The binder covered a surface of a bacterial gluconolactonase made of a strand near the start of the target chain, a largely hydrophobic patch on the strands beside it, and the surrounding loops. The binder was a 63-residue minibinder. All structures and binding effects described here were computed, and none was measured.

Target sequence: MQEKTYVYDILGEGKLSERRLFCEMGSDGMTLDKHGNLYLTGKGVHIFNRKGKKMYHIPIEEEWTSNVTFGGENNDVLFITASQSVYMLRTKVRGVK

Starting binder: MKPKPDFNGLRRPKRGSPRPWSLLVLDTDGEATFYEFSSLDEIEPFAAFYDAGSRIFVSVRPR

This is the structural model for those sequences.
């Protein structure tokens, strides 16, 4: 289970689908944008599309990033925590919430 | 309006417990909520609070 991200579908009444591998990266932090892309933290922030394919990597010069979330007045600022710093990046896409 | 459940009191680990899993739930309204878990056995009770069609992403950070 470690160092991977899995996905389940909720089937109703507390039932889950079988576990499916989403991508070969594990993360402590996760967020989604309105297009369904998943943002994971590691060395920087890695972005995967709905099919689990790597789309983009946001490099952060810290050894490790801990979390990532969208915010700002228009939900279009990506906040990234890394070591002792907070990085902010304005994006063209908005977060889901 | 559908209030989201407060999972902070449901199965959150106590101080000093390992926290090896992160979870993101996308509900049918398109809203995503982040949770942290000590054991994968805790996922199914969370699913009971969400409608069919919602999706759960589960991840474990590399050590």
């Amino acid at each position: 289970m470690q160092e991977k991200t899995y996905v389940y579908d909720i089937l109703g009444e507390g039932k889950l689908s079988e576990r499916r591998l989403f991508c070969e990266m594990g993360s402590d932090g996760m967020t989604l944008d309105k297009h369904g892309n998943l943002y994971l933290t590691g060395k920087g922030v890695h972005i995967f599309n709905r099919k689990g394919k790597k789309m983009y990597h946001i490099p952060i010069e810290e050894e490790w990033t801990s979390n990532v979330t969208f915010g700002g007045e228009n939900n279009d600022v990506l906040f990234i925590t890394a070591s002792q710093s907070v990085y902010m990046l304005r994006t063209k896409v908005r977060g889901v919430k | 309006m559908k209030p989201k459940p407060d999972f902070n009191g449901l199965r959150r680990p106590k101080r000093g417990s390992p926290r090896p899993w992160s979870l993101l739930v996308l509900d049918t309204d398109g809203e995503a909520t982040f949770y942290e878990f000590s054991s994968l056995d805790e996922i199914e009770p969370f699913a009971a609070f969400y409608d069919a069609g919602s999706r759960i992403f589960v991840s474990v950070r590399p050590r």

The binder's third strand paired with target Tyr6, Tyr8 and Ile10, while its first strand lay against target Met30 and Leu32. Each trial was made from the best design so far and compared with it.

## Trial 1

Swapping serine 22 to valine, leucine 40 to alanine and aspartate 51 to isoleucine left predicted affinity about the same. On the first strand, position 22 traded a hydrogen bond to the target's Asp28 backbone for packing against Met30, perhaps an even exchange. The shortened helix residue 40 let go of target Met1, and loop position 51 still only grazed target Ile10.

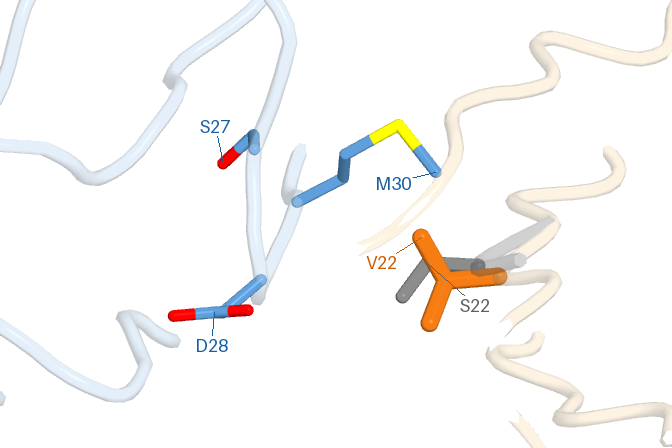
Serine 22 to valine, with the old side chain gray, the new one orange, and target Ser27, Asp28 and Met30 blue. In every panel, a dashed line is a polar contact in that particular model; only those that persist from model to model count as bonds in the text.

## Trial 2

Phenylalanine 57 to tryptophan, on the third strand, was computed to be neutral. The larger ring kept target Val7, Phe22 and Leu38 and also reached Thr5 and Leu32, so the patch seemed to accept extra bulk without rewarding it.

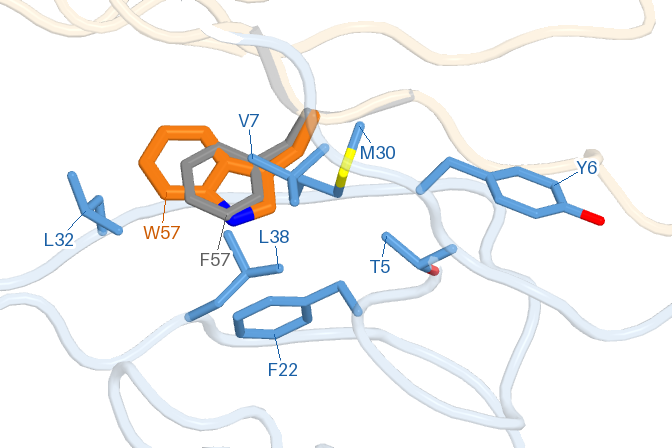
Phenylalanine 57 to tryptophan among target Thr5, Val7, Phe22, Leu32 and Leu38.

## Trial 3

With serine 22 to tryptophan, serine 54 to glutamate and serine 59 to isoleucine, predicted binding was weaker. Binder Trp22 found no stable partner, and Glu54 kept its backbone pairing with target Ile10 but lost the packing. On the third strand, Ile59 had no hydroxyl to bond with target Thr5 and the Ser27 backbone. The binder shifted, and any of these losses could have contributed.

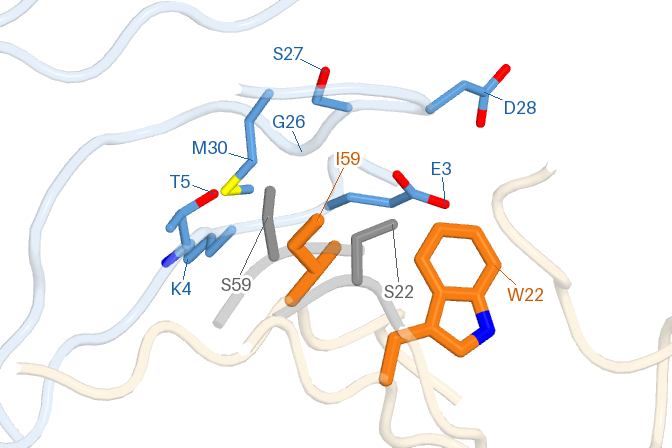
Serine 59 to isoleucine and serine 22 to tryptophan near target Thr5, Ser27, Asp28 and Met30.

## Trial 4

Leucine 26 to glycine, phenylalanine 34 to leucine and alanine 47 to methionine made predicted affinity much lower. Binder positions 26 and 24 both lost their packing against target Leu32, and Leu34 held target Met30 but not Gly29. Met47, in the helix, added target Ile10. Glycine removes a hydrophobic side chain and tends to destabilize strands, a plausible cause that was not tested alone.

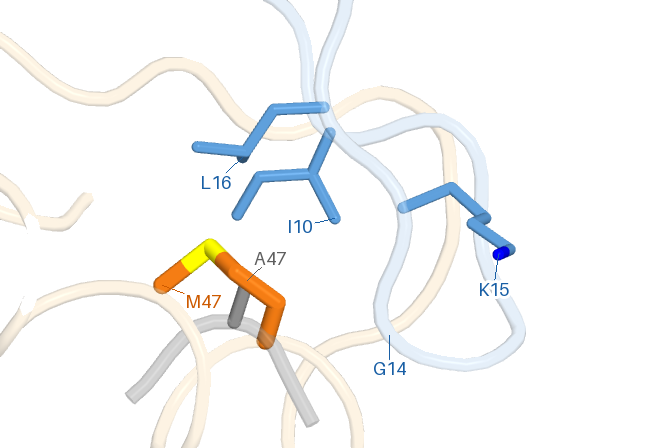
Alanine 47 to methionine beside target Ile10, Gly14 and Leu16.

## Trial 5

Glutamate 31 to arginine, phenylalanine 57 to leucine and valine 58 to isoleucine made little difference to predicted binding. Despite the charge reversal, second-strand Arg31 still rested against target Lys97. Binder Leu57 covered the same hydrophobic patch plus target Leu32, suggesting that a ring was unnecessary, and Ile58 kept valine's contacts.

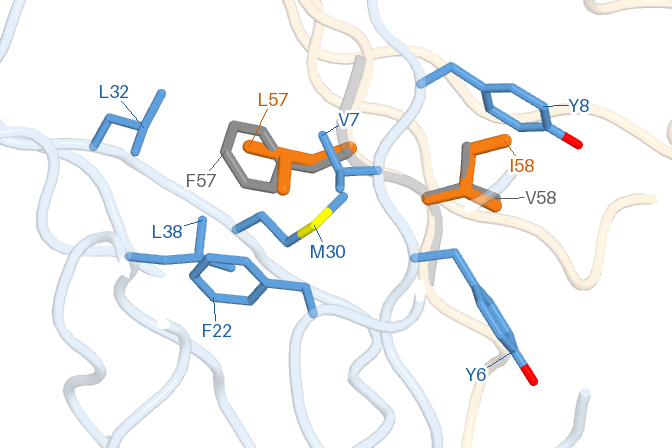
Phenylalanine 57 to leucine and valine 58 to isoleucine with target Val7, Tyr8, Phe22 and Leu38.

## Trial 6

After proline 5 to phenylalanine, arginine 12 to alanine and glutamate 31 to aspartate, predicted affinity was essentially unchanged. Binder loop positions 5 and 12 had no lasting target contact before or after. The shorter Asp31 lost target Lys97 and only brushed Val96.

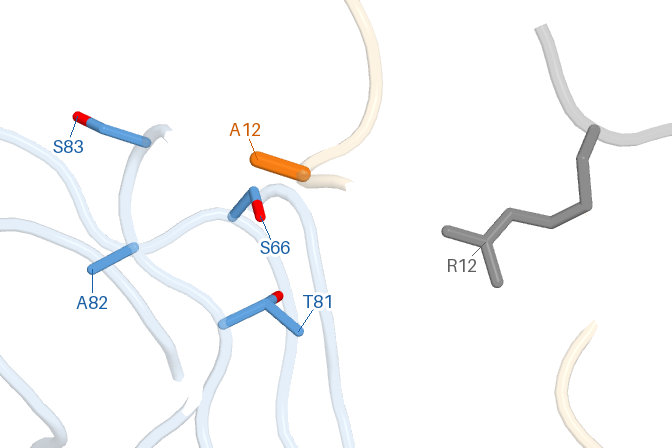
Arginine 12 to alanine near target Ser66, Thr81 and Ser83, with the old binder laid onto the new pose.

## Trial 7

Leucine 23 to phenylalanine, alanine 52 to valine and arginine 55 to leucine were together computed to be neutral. Positions 23 and 52 kept their contacts. Third-strand Leu55 gave up a salt bridge with target Asp9 but also removed a positive charge near target Arg20, and these effects may have cancelled.

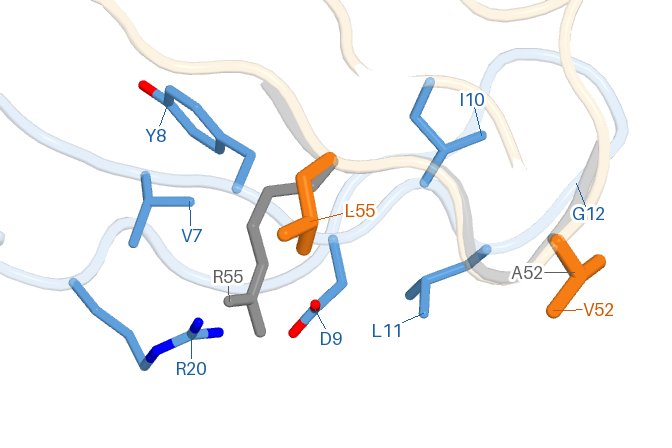
Arginine 55 to leucine and alanine 52 to valine with target Val7, Asp9, Leu11 and Arg20.

## Trial 8

Leucine 23 to tryptophan left predicted binding much as it was. Like leucine and phenylalanine, tryptophan at this first-strand position only skimmed target Met30, so its size added little to the interface.

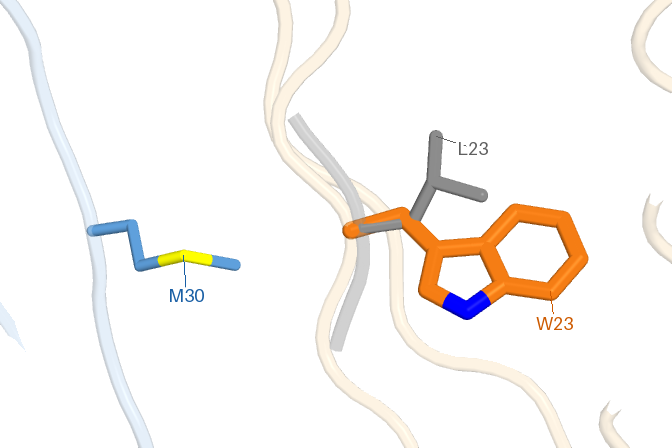
Leucine 23 to tryptophan beside target Met30.

## Trial 9

With serine 59 to leucine alone, predicted affinity decreased. Leucine kept contact with target Met30 but lost the hydrogen bonds to Thr5 and Ser27. The binder shifted, its Ser22 losing target Asp28 and its Phe34 losing target Gly29 and Met30. A small polar side chain appeared to suit this spot better than a larger hydrophobic one.

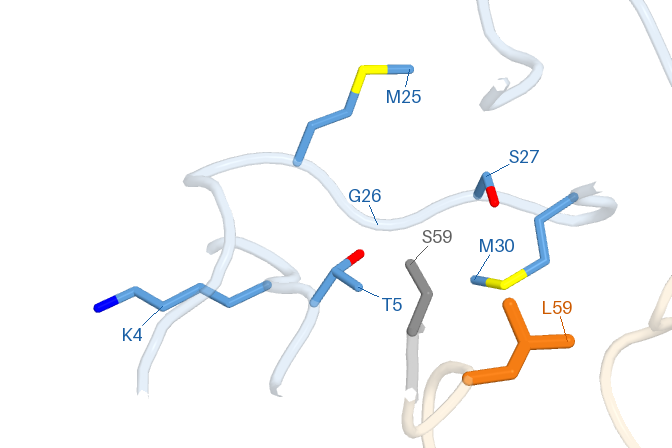
Serine 59 to leucine among target Thr5, Ser27 and Met30.

## Trial 10

The combination of leucine 24 to tyrosine, glutamate 44 to leucine and serine 59 to glutamine was computed to be unfavorable. Binder Tyr24 bonded to the target's Met30 backbone but lost Thr31, while helix position 44 stayed peripheral. Gln59 hydrogen-bonded to target Thr5 and Ser27, yet the binder shifted, as it had with isoleucine and leucine there. This suggested that small size mattered at 59, although the other swaps may have contributed.

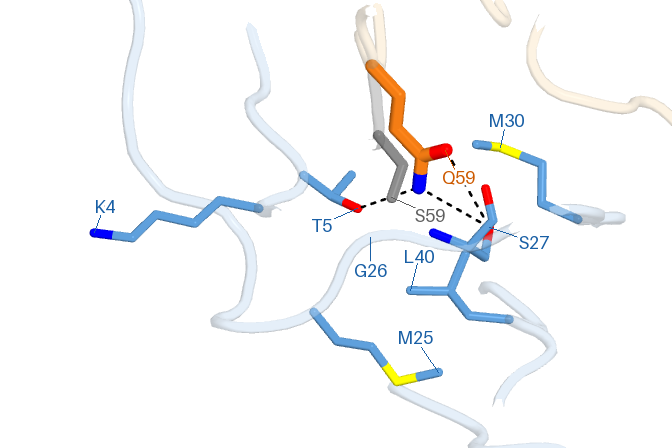
Serine 59 to glutamine among target Thr5, Gly26, Ser27 and Met30.

## Trial 11

Leucine 24 to aspartate, glutamate 44 to aspartate and arginine 55 to phenylalanine gave far weaker predicted binding. The binder could not be placed reliably, so no new contacts could explain the result. One possibility is the cost of burying a charge where Leu24 had lain against target Met30, Thr31 and Leu32.

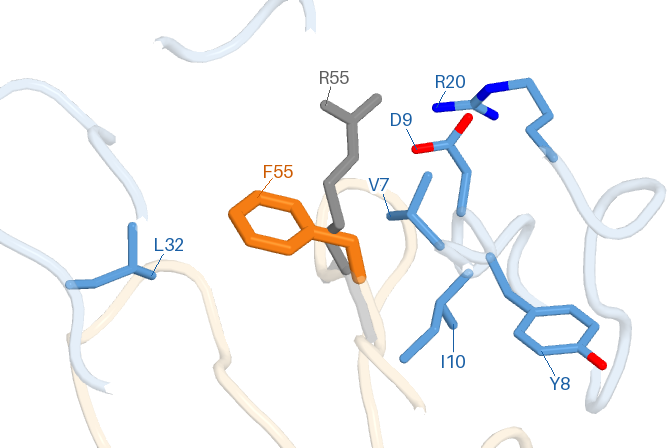
Arginine 55 to phenylalanine with target Val7, Asp9 and Arg20.

## Trial 12

Isoleucine 56 to serine, on the third strand, lowered predicted affinity. Serine kept the backbone pairing with target Tyr8 and added a hydrogen bond to that backbone, but no longer packed against target Ile10. The bond apparently could not replace a hydrophobic, strand-favoring side chain.

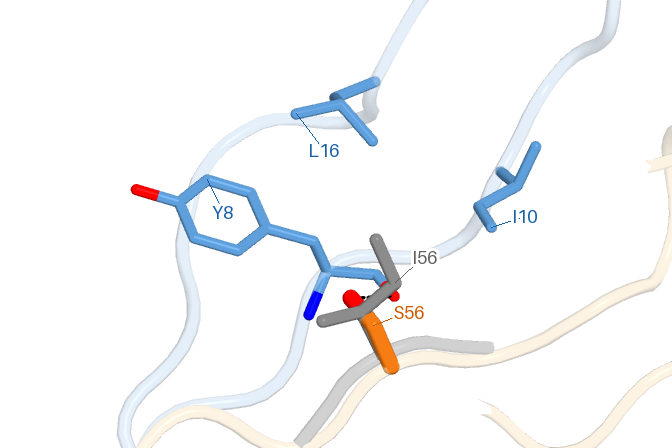
Isoleucine 56 to serine beside target Tyr8, Ile10 and Leu16.

## Trial 13

Serine 54 to threonine had no clear effect on predicted affinity. Both residues paired with and packed against target Ile10, so the extra methyl group seemed merely tolerated. No swap had yet been kept, and the starting binder remained the best design so far.

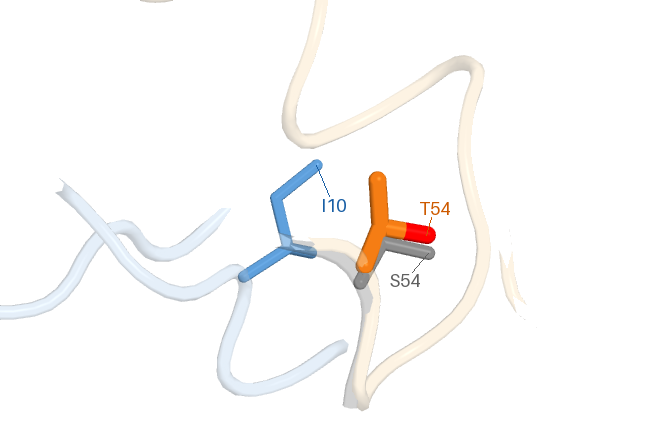
Serine 54 to threonine beside target Ile10.

## Trial 14

Valine 60 to glutamate was computed to be favorable, and the swap was carried forward. At the end of the third strand, valine had touched target Gln2 and paired with the Glu3 backbone. Glutamate instead paired with the backbones of target Lys4 and Ser27, packed against Glu3 and Tyr6, and bonded through its side chain to the Lys4 backbone. No salt bridge appeared, so the gain probably came from better anchoring of the strand's end.

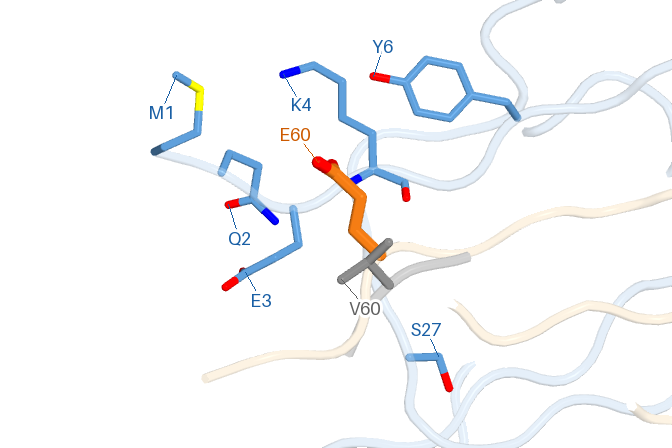
Valine 60 to glutamate among target Gln2, Glu3, Lys4, Tyr6 and Ser27.

## Trial 15

When arginine 12 to tyrosine, isoleucine 43 to valine and aspartate 51 to proline were added to the Glu60 design, predicted affinity increased, and all three were kept. In that design, loop residue Arg12 had contacted target Ser66 and Ser83. Tyrosine lay against target Thr81, Ser83 and Gln84 and bonded to the Ser85 backbone, while nearby binder Asn8 gained hydrogen bonds to target Met30, Asn67 and Thr69. In the helix, Val43 settled against target Tyr8, whereas Pro51 remained marginal. A better-seated loop may explain the gain, but no swap was isolated.

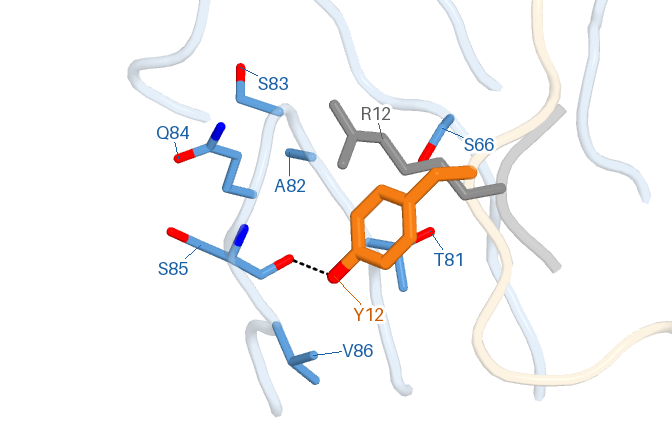
Arginine 12 to tyrosine near target Ser66, Thr81, Ser83, Gln84 and Ser85.

## Trial 16

With glycine 9 to alanine, glutamate 44 to alanine and phenylalanine 46 to tyrosine, predicted affinity was lower than for the best design so far, and the swaps were dropped. Loop position 9 lost its backbone bond to target Asn67, and binder Asn8 lost its newly gained bonds. Helix positions 44 and 46 had little target contact either way. The loop may need glycine's flexibility, though that swap was not tested alone.

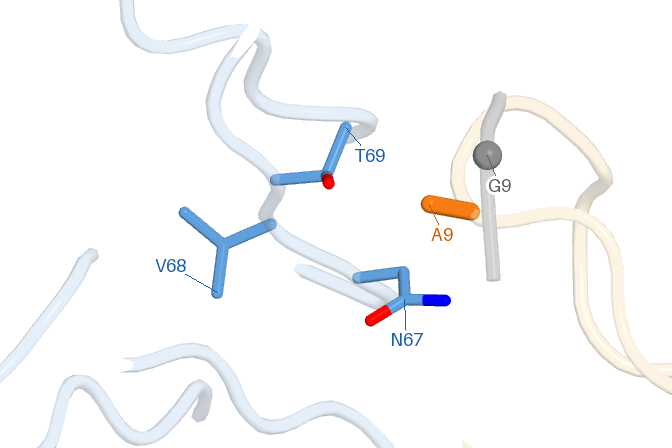
Glycine 9 to alanine beside target Asn67, Val68 and Thr69.

## The resulting design

The best design overall came from trial 15 and carried arginine 12 to tyrosine, isoleucine 43 to valine, aspartate 51 to proline and valine 60 to glutamate. Its predicted binding was stronger than the starting binder's, and its interface was modelled with confidence.

Final sequence: MKPKPDFNGLRYPKRGSPRPWSLLVLDTDGEATFYEFSSLDEVEPFAAFYPAGSRIFVSERPR

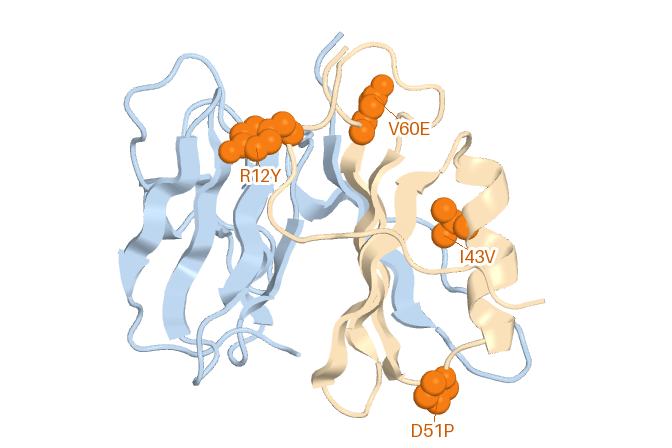
The whole final complex, with the target pale blue, the binder pale orange and the side chains that differ from the start as orange spheres.

The predictions favored a third strand paired along the target, with a hydrophobic residue such as isoleucine at binder position 56, an aromatic or aliphatic one at 57, a small serine at 59 and glutamate at 60. On evidence from combined swaps, they also favored leucines at 24 and 26 over target Leu32, and a loop with Gly9 and Tyr12, accompanied by Val43 and Pro51. Binder positions 23 and 31 tolerated varied side chains. The changes to avoid were a larger residue at 59, a small polar one at 56 and, less certainly, a charge at 24, glycine at 26 or the loss of glycine at 9.